Side-chain chemistry at a nanobody interface with a bacterial immunity protein

A surface that mixes carboxylates, aromatic rings and exposed backbone poses an awkward chemical problem: a binder must cover the nonpolar parts while replacing the water it strips from the polar ones. The site considered here is such a surface, formed by short helices and loops of a contact-dependent growth inhibition immunity protein from Burkholderiales. The binder is a nanobody of 118 residues.

Target sequence: MLDFWGGSVMGVHRILRCLFSACLNQDFDLIFGTADDAIRAFFDHGSRDEVLAAIEEIRAIVNMNLQESEAQKLILEDLGSCYYYPADWPSAALWLNHVVGLLGG

Starting nanobody: QVQLVETGGGLVQPGGSLKLSCAASGSTFRFSRMGWYRQAPGKQRELVATMSSPGYTESEDSVKGRFTISRDNAKNTVYLQMNSLKPEDTAVYYCNAIRSSRRGEQYWGQGTQVTVSS

Predicted complex (target, then binder):
Amino acid sequence: MLDFWGGSVMGVHRILRCLFSACLNQDFDLIFGTADDAIRAFFDHGSRDEVLAAIEEIRAIVNMNLQESEAQKLILEDLGSCYYYPADWPSAALWLNHVVGLLGG
Amino acid sequence: QVQLVETGGGLVQPGGSLKLSCAASGSTFRFSRMGWYRQAPGKQRELVATMSSPGYTESEDSVKGRFTISRDNAKNTVYLQMNSLKPEDTAVYYCNAIRSSRRGEQYWGQGTQVTVSS
């Protein structure tokens, strides 16, 4: 398992990096089924504090109003998601707000 | 691991119609963005139409109103209905799949020739 709730980098995306790289890993579809199922597993098994931190980190990204290409780089490269949200969603903001909903936000 | 097999190409007169089919192997079809691209001789491959798994579509302006993309998840098949065909539609048409897992891994078919000529 990767460093469970963070990397070596101090940043506003520490919990989200862990969530995306661990739960939306290369085999998430074999382990969980859908990306939503993986997010629900994080909701069900993560601590309350971790879930709230993930929500806040997601909202911070949405509020940056990134260009779509910048959002794709952040989510798919920097945060390490192997879930390719552009296949299912028109934009990062739409997908990320959906994830907040799955986390109870 | 994913195979895409296109059928339905051929020779047709201007104004005619063709329906292309692309059968996908495996369970990844339902969770893939499916699409059609085309490449005319000496030109770059260009988008024709795509459809996401939830059903969002995108088409090149030159084919809007004439070409319709659809999918049948039960048959793991995506279609391109081409009406009012013009000589400039002559190209090899390729099926494409972008899966939502594995960082958006892409798969391409071998292509099917569409020739619109008198």

Both chains are numbered sequentially, without an antibody numbering scheme. All structures and changes in binding described here are computed, and none has been checked by measurement.

Initially, the nanobody's CDR3 runs along target residues C82 to Y84 and pairs R99 with target D29. CDR1 reaches target T34, P86 and A87, while CDR2 meets D88 and P90. Each round makes its replacements in the working design, the best so far, and is judged against it.

The first round, R33M with R103M, renders the binder less potent in the prediction. R33, in CDR1, hydrogen-bonds to the backbone of target P86, and R103, in CDR3, to that of L76 and C82. Methionine retains much of arginine's length but has no side-chain donor, which may matter, although the variant cannot be placed reliably enough to tell.

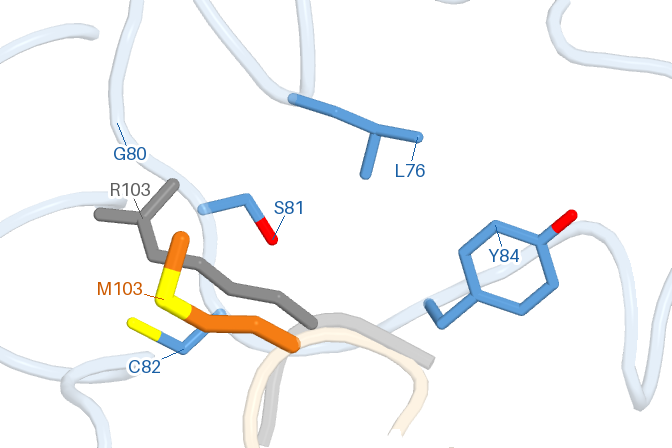
R103M near target L76, C82 and Y84, with the old side chain gray, the new one orange and target residues blue. These views use one predicted model apiece and draw its polar contacts as dashes; only those that persist from model to model count as bonds in the text.

Taken alone, S32G may well bind far more tightly, according to the calculation. This CDR1 serine has no steady contact, and the glycine only grazes target D88. The larger changes lie elsewhere. Binder F29 meets target D29, S52 hydrogen-bonds to the D88 backbone and P54 reaches W89, while R33 loses its bond to P86 and I98 leaves Y84. Glycine's small size and flexibility plausibly let the loops settle differently. S32G enters the working design.

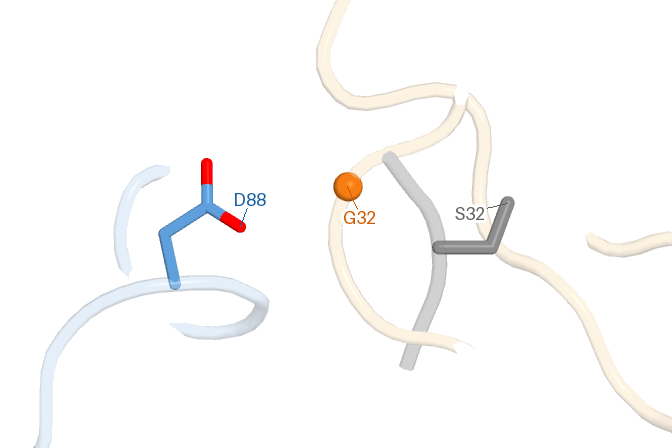
S32G beside target D88.

The combination of G32S, P54K and R103I is a large predicted loss for binding. It restores the serine, puts a flexible cation where the CDR2 proline rests against target D88 and W89, and introduces a branched side chain where R103 pairs with the C82 backbone. No dependable complex emerges, and the reversal at position 32 could alone account for much of the loss.

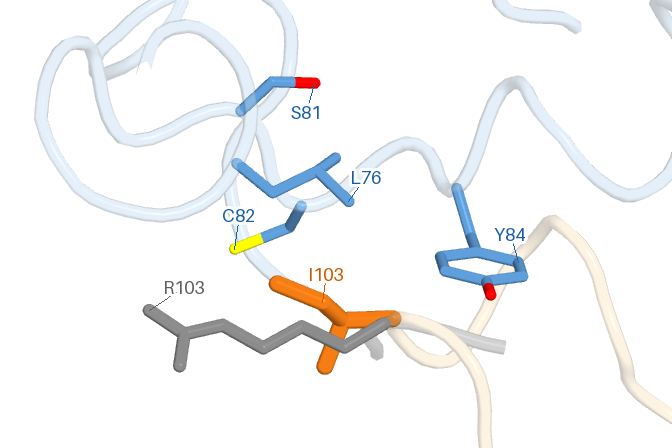
R103I near target L76, S81, C82 and Y84.

With S52W, the modelled interaction suffers severely. The CDR2 serine lies against target D88 and hydrogen-bonds to its backbone. The tryptophan variant has no trustworthy placement, suggesting that an indole is too large for a space that suits a hydroxyl.

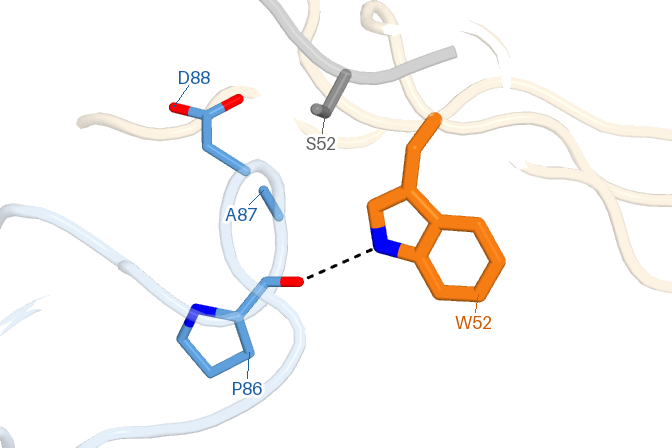
S52W beside target P86, A87 and D88.

R30T with R33V leaves the nanobody a weaker predicted binder. Neither residue at binder position 30 holds a steady contact. V33 still touches target A87 but cannot make the hydrogen bond that R33 now offers to its backbone. That loss is the likelier cause, though the replacements are not separated.

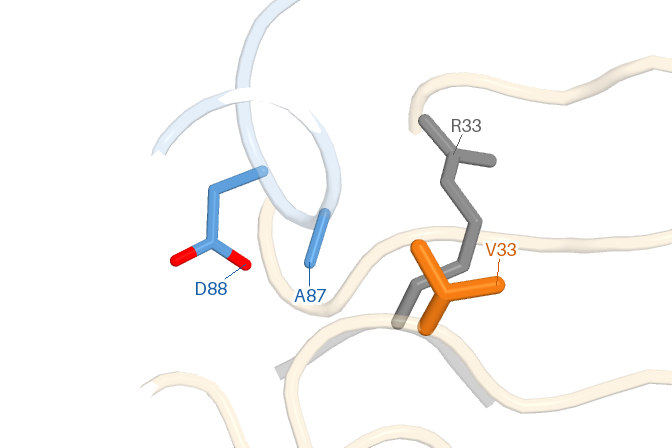
R33V beside target A87 and D88.

The variant carrying S100F and S101V is expected to bind much less tightly than the working design. In CDR3, S100 sits against target Y83, pairs with the Y84 backbone and hydrogen-bonds to D88, while S101 bonds to D29 and the Q26 backbone. Both hydroxyls give way to larger nonpolar groups, and the binding geometry becomes uncertain. Crowding and unsatisfied polar partners are both plausible.

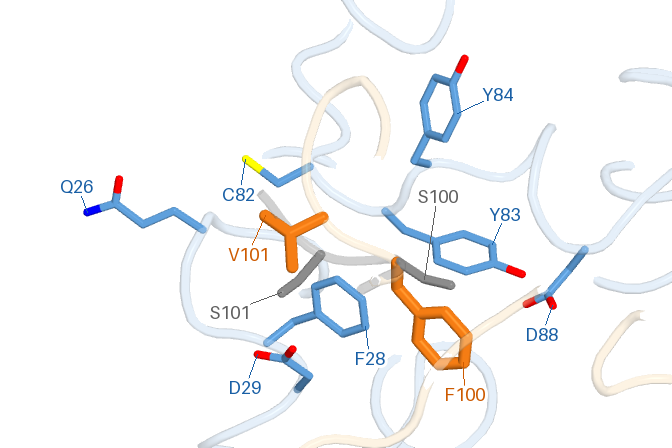
S100F and S101V among target Q26, D29, Y83, Y84 and D88.

R33V with S100Y renders the binder far less potent by prediction, with no reliable arrangement of the chains. Tyrosine has a hydroxyl, but holds it too far from the backbone to imitate serine's bond to target D88. Since the earlier V33 variant remains dockable, suspicion falls on bulk at position 100.

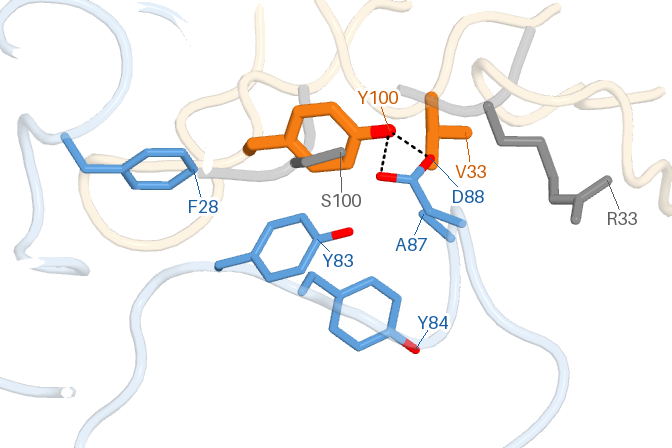
S100Y and R33V near target Y83, Y84, A87 and D88.

Together, T28R and Y56F may well tighten binding, the calculation suggests. In CDR1, T28 only brushes target L30, whereas the longer arginine lies against it. In CDR2, F56 keeps the tyrosine's contacts with target W89 and P90, so the hydroxyl appears dispensable. The R33 backbone also gains a hydrogen bond to D88. The credit cannot be divided, and both replacements are carried forward.

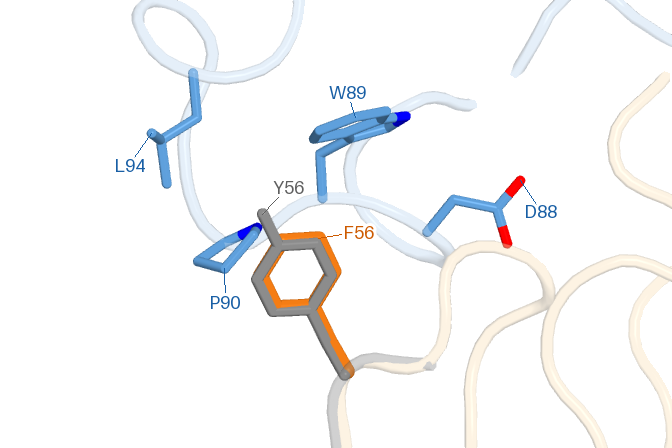
Y56F near target D88, W89, P90 and L94.

The set R28L, F29L and R33K is a heavy computed loss for binding. Binder L28 lets go of target L30, and L29 retains L30 but no longer covers D29. K33 stays at target A87, bonding backbone to backbone, but the link from this position to D88 disappears, as does that from S100, although S53 gains one. Keeping the positive charge does not rescue this shortened set of CDR1 side chains.

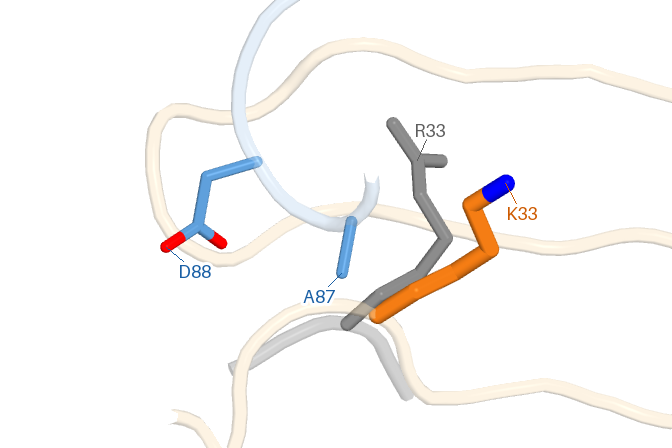
R33K beside target A87 and D88.

The predicted interaction suffers under R33N and R103P. The short asparagine scarcely reaches target A87 and D88. Proline, which has no backbone NH to donate, gives up the bonds of R103 to L76 and C82. Binder R102 takes over at L76 but loses its salt bridge to D27, so the compensation seems incomplete.

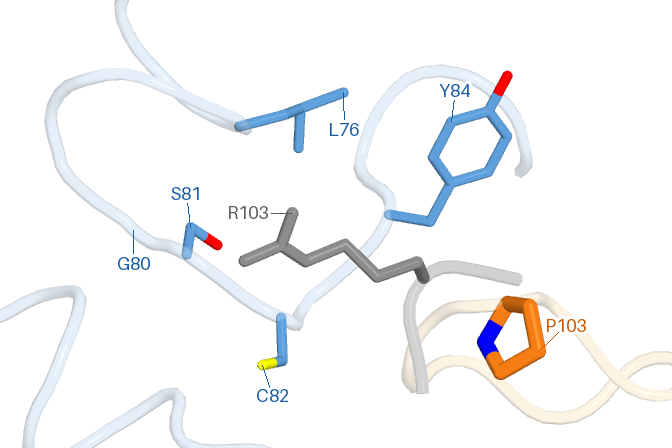
R103P near target L76, C82 and Y84.

F29L, R33Y and P54E together leave a weaker binder in the model. L29 loses target L30 and hardly meets D29, while Y33 lies against A87 and D88. E54 keeps the contact with W89 but brings a negative charge close to target D36 and D88, where repulsion is likely. New bonds from S53 to D88 accompany lost ones from S52, S100 and S101.

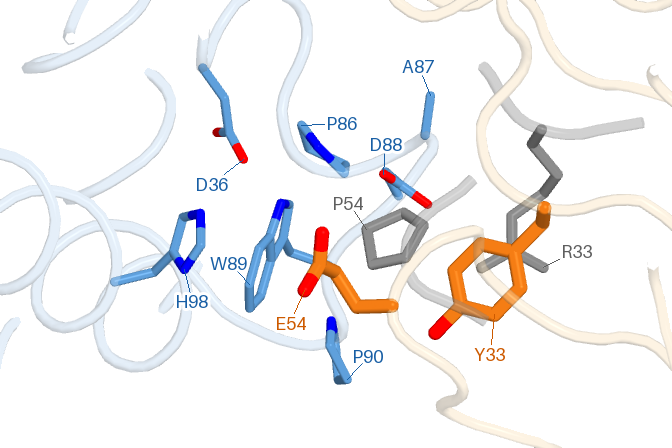
R33Y and P54E near target D36, A87, D88 and W89.

The R99L, S100Y and R103L variant is predicted to bind much less tightly. It removes the salt bridges from R99 to target D27 and D29, again enlarges position 100, and strips the polar tip from R103 near L76. With no credible complex to inspect, these possible costs cannot be ranked.

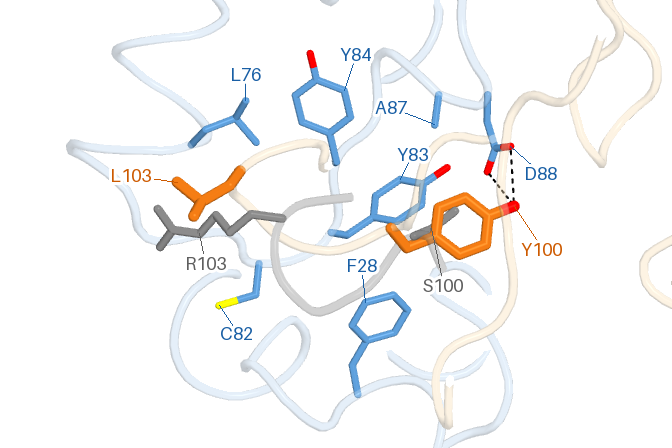
S100Y and R103L near target L76, C82, Y83, Y84 and D88.

F56L renders the binder much less potent, as computed. The phenyl ring rests on target W89 and P90, whereas leucine leaves both and only skims D88. Binder R33 and S52 lose bonds to D88, and P54 loses W89. The ring therefore seems to brace the neighbouring contacts in a way that a smaller aliphatic group cannot.

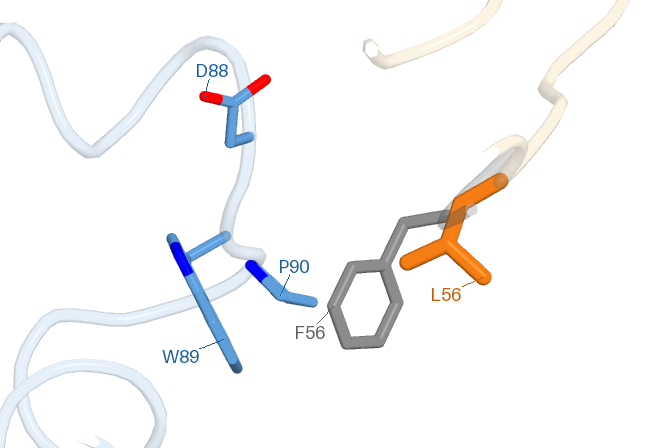
F56L near target D88, W89 and P90.

Taken together, R30Y, F56W and S101R may well give tighter predicted binding. Y30 lightly touches target G33 and T34, where the arginine had no steady partner. W56 extends the aromatic contact from W89 and P90 to L94. R101 keeps the bond to the Q26 backbone and trades contacts with target F28 and D29 for a salt bridge to D27. R102 loses its own bridge to D27, and R103 its backbone bond to C82. All three replacements join the working design, their separate contributions unknown.

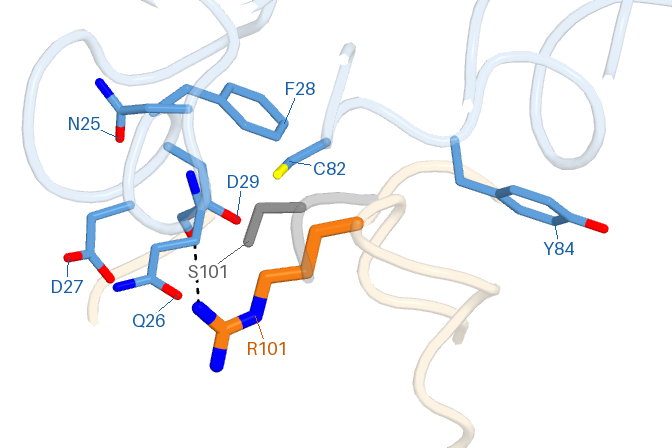
S101R near target Q26, D27, F28 and D29.

R33Q is a large loss for modelled binding, and the complex can no longer be positioned with confidence. Glutamine can donate hydrogen bonds but is shorter than arginine and uncharged. This single replacement suggests that the bond to the target's A87 backbone depends on arginine's reach or its guanidinium group.

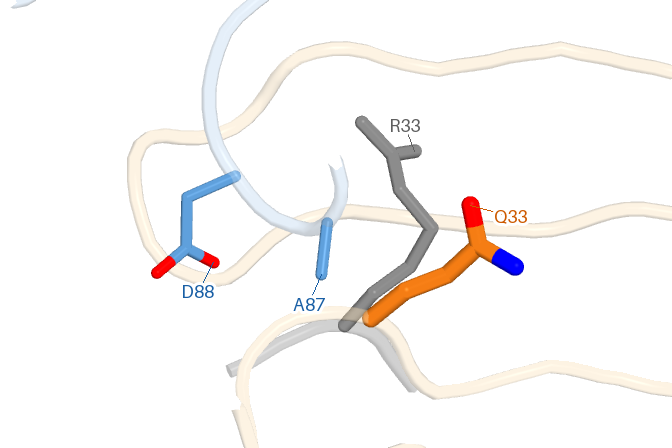
R33Q beside target A87 and D88.

The computed interaction benefits from R102L. In CDR3, the arginine hydrogen-bonds to target Q26 and pairs with the C82 backbone. Leucine keeps the backbone pairing and adds nonpolar contact with C82, while the Q26 bond and the salt bridge from R101 to D27 are lost. Covering the cysteine, or thinning a run of positive charges, may outweigh those losses. R102L is retained.

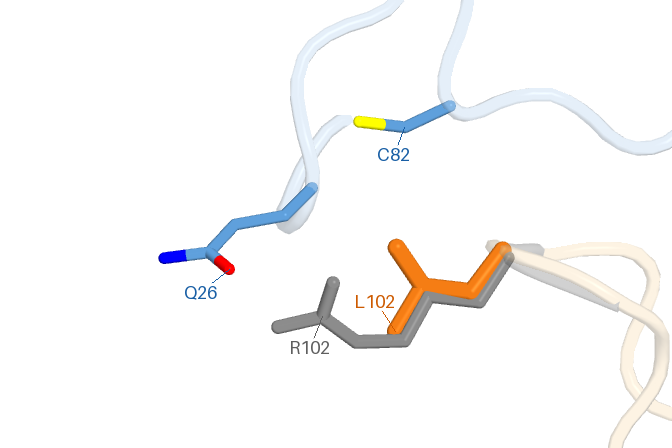
R102L beside target Q26 and C82.

L102Y leaves the nanobody a roughly equal predicted binder. Tyrosine preserves the backbone bond to target C82 but leans against Q26 instead, and R101 regains D27. The exchanges apparently balance, and the working design keeps leucine.

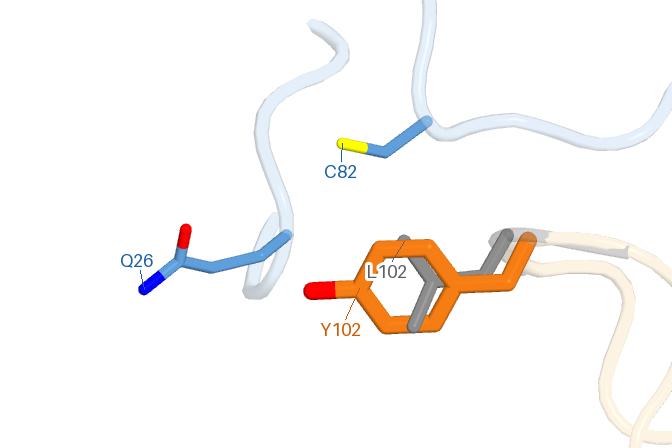
L102Y beside target Q26 and C82.

The best design overall thus carries T28R, R30Y, S32G, Y56W, S101R and R102L. It is predicted to bind far better than the starting nanobody, through a confidently modelled interface in which R103 now forms a salt bridge with target E77.

Final nanobody: QVQLVETGGGLVQPGGSLKLSCAASGSRFYFGRMGWYRQAPGKQRELVATMSSPGWTESEDSVKGRFTISRDNAKNTVYLQMNSLKPEDTAVYYCNAIRSRLRGEQYWGQGTQVTVSS

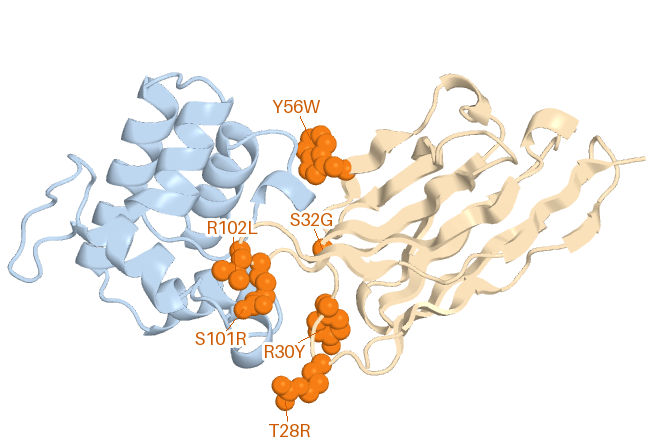
The final complex, with the target pale blue, the binder pale orange and side chains that differ from the start shown as orange spheres.

The predictions favor a binder that grips the target's A87 to P90 segment with CDR1 and CDR2 while CDR3 follows the backbone from C82 to Y84. The clearest preferences, drawn from single replacements, are glycine at binder position 32, arginine at 33 for the A87 backbone, a small serine at 52 for D88, an aromatic ring at 56 over W89 and P90, and leucine or tyrosine at 102 beside C82. Combined replacements give weaker support to phenylalanine at 29, proline at 54, serine at 100, and arginines at 99, 101 and 103 facing the target's polar and acidic groups. The same predictions argue against bulk at 52 or 100, loss of the ring at 56, replacement of R33, and a negative charge at 54 near target D36 and D88.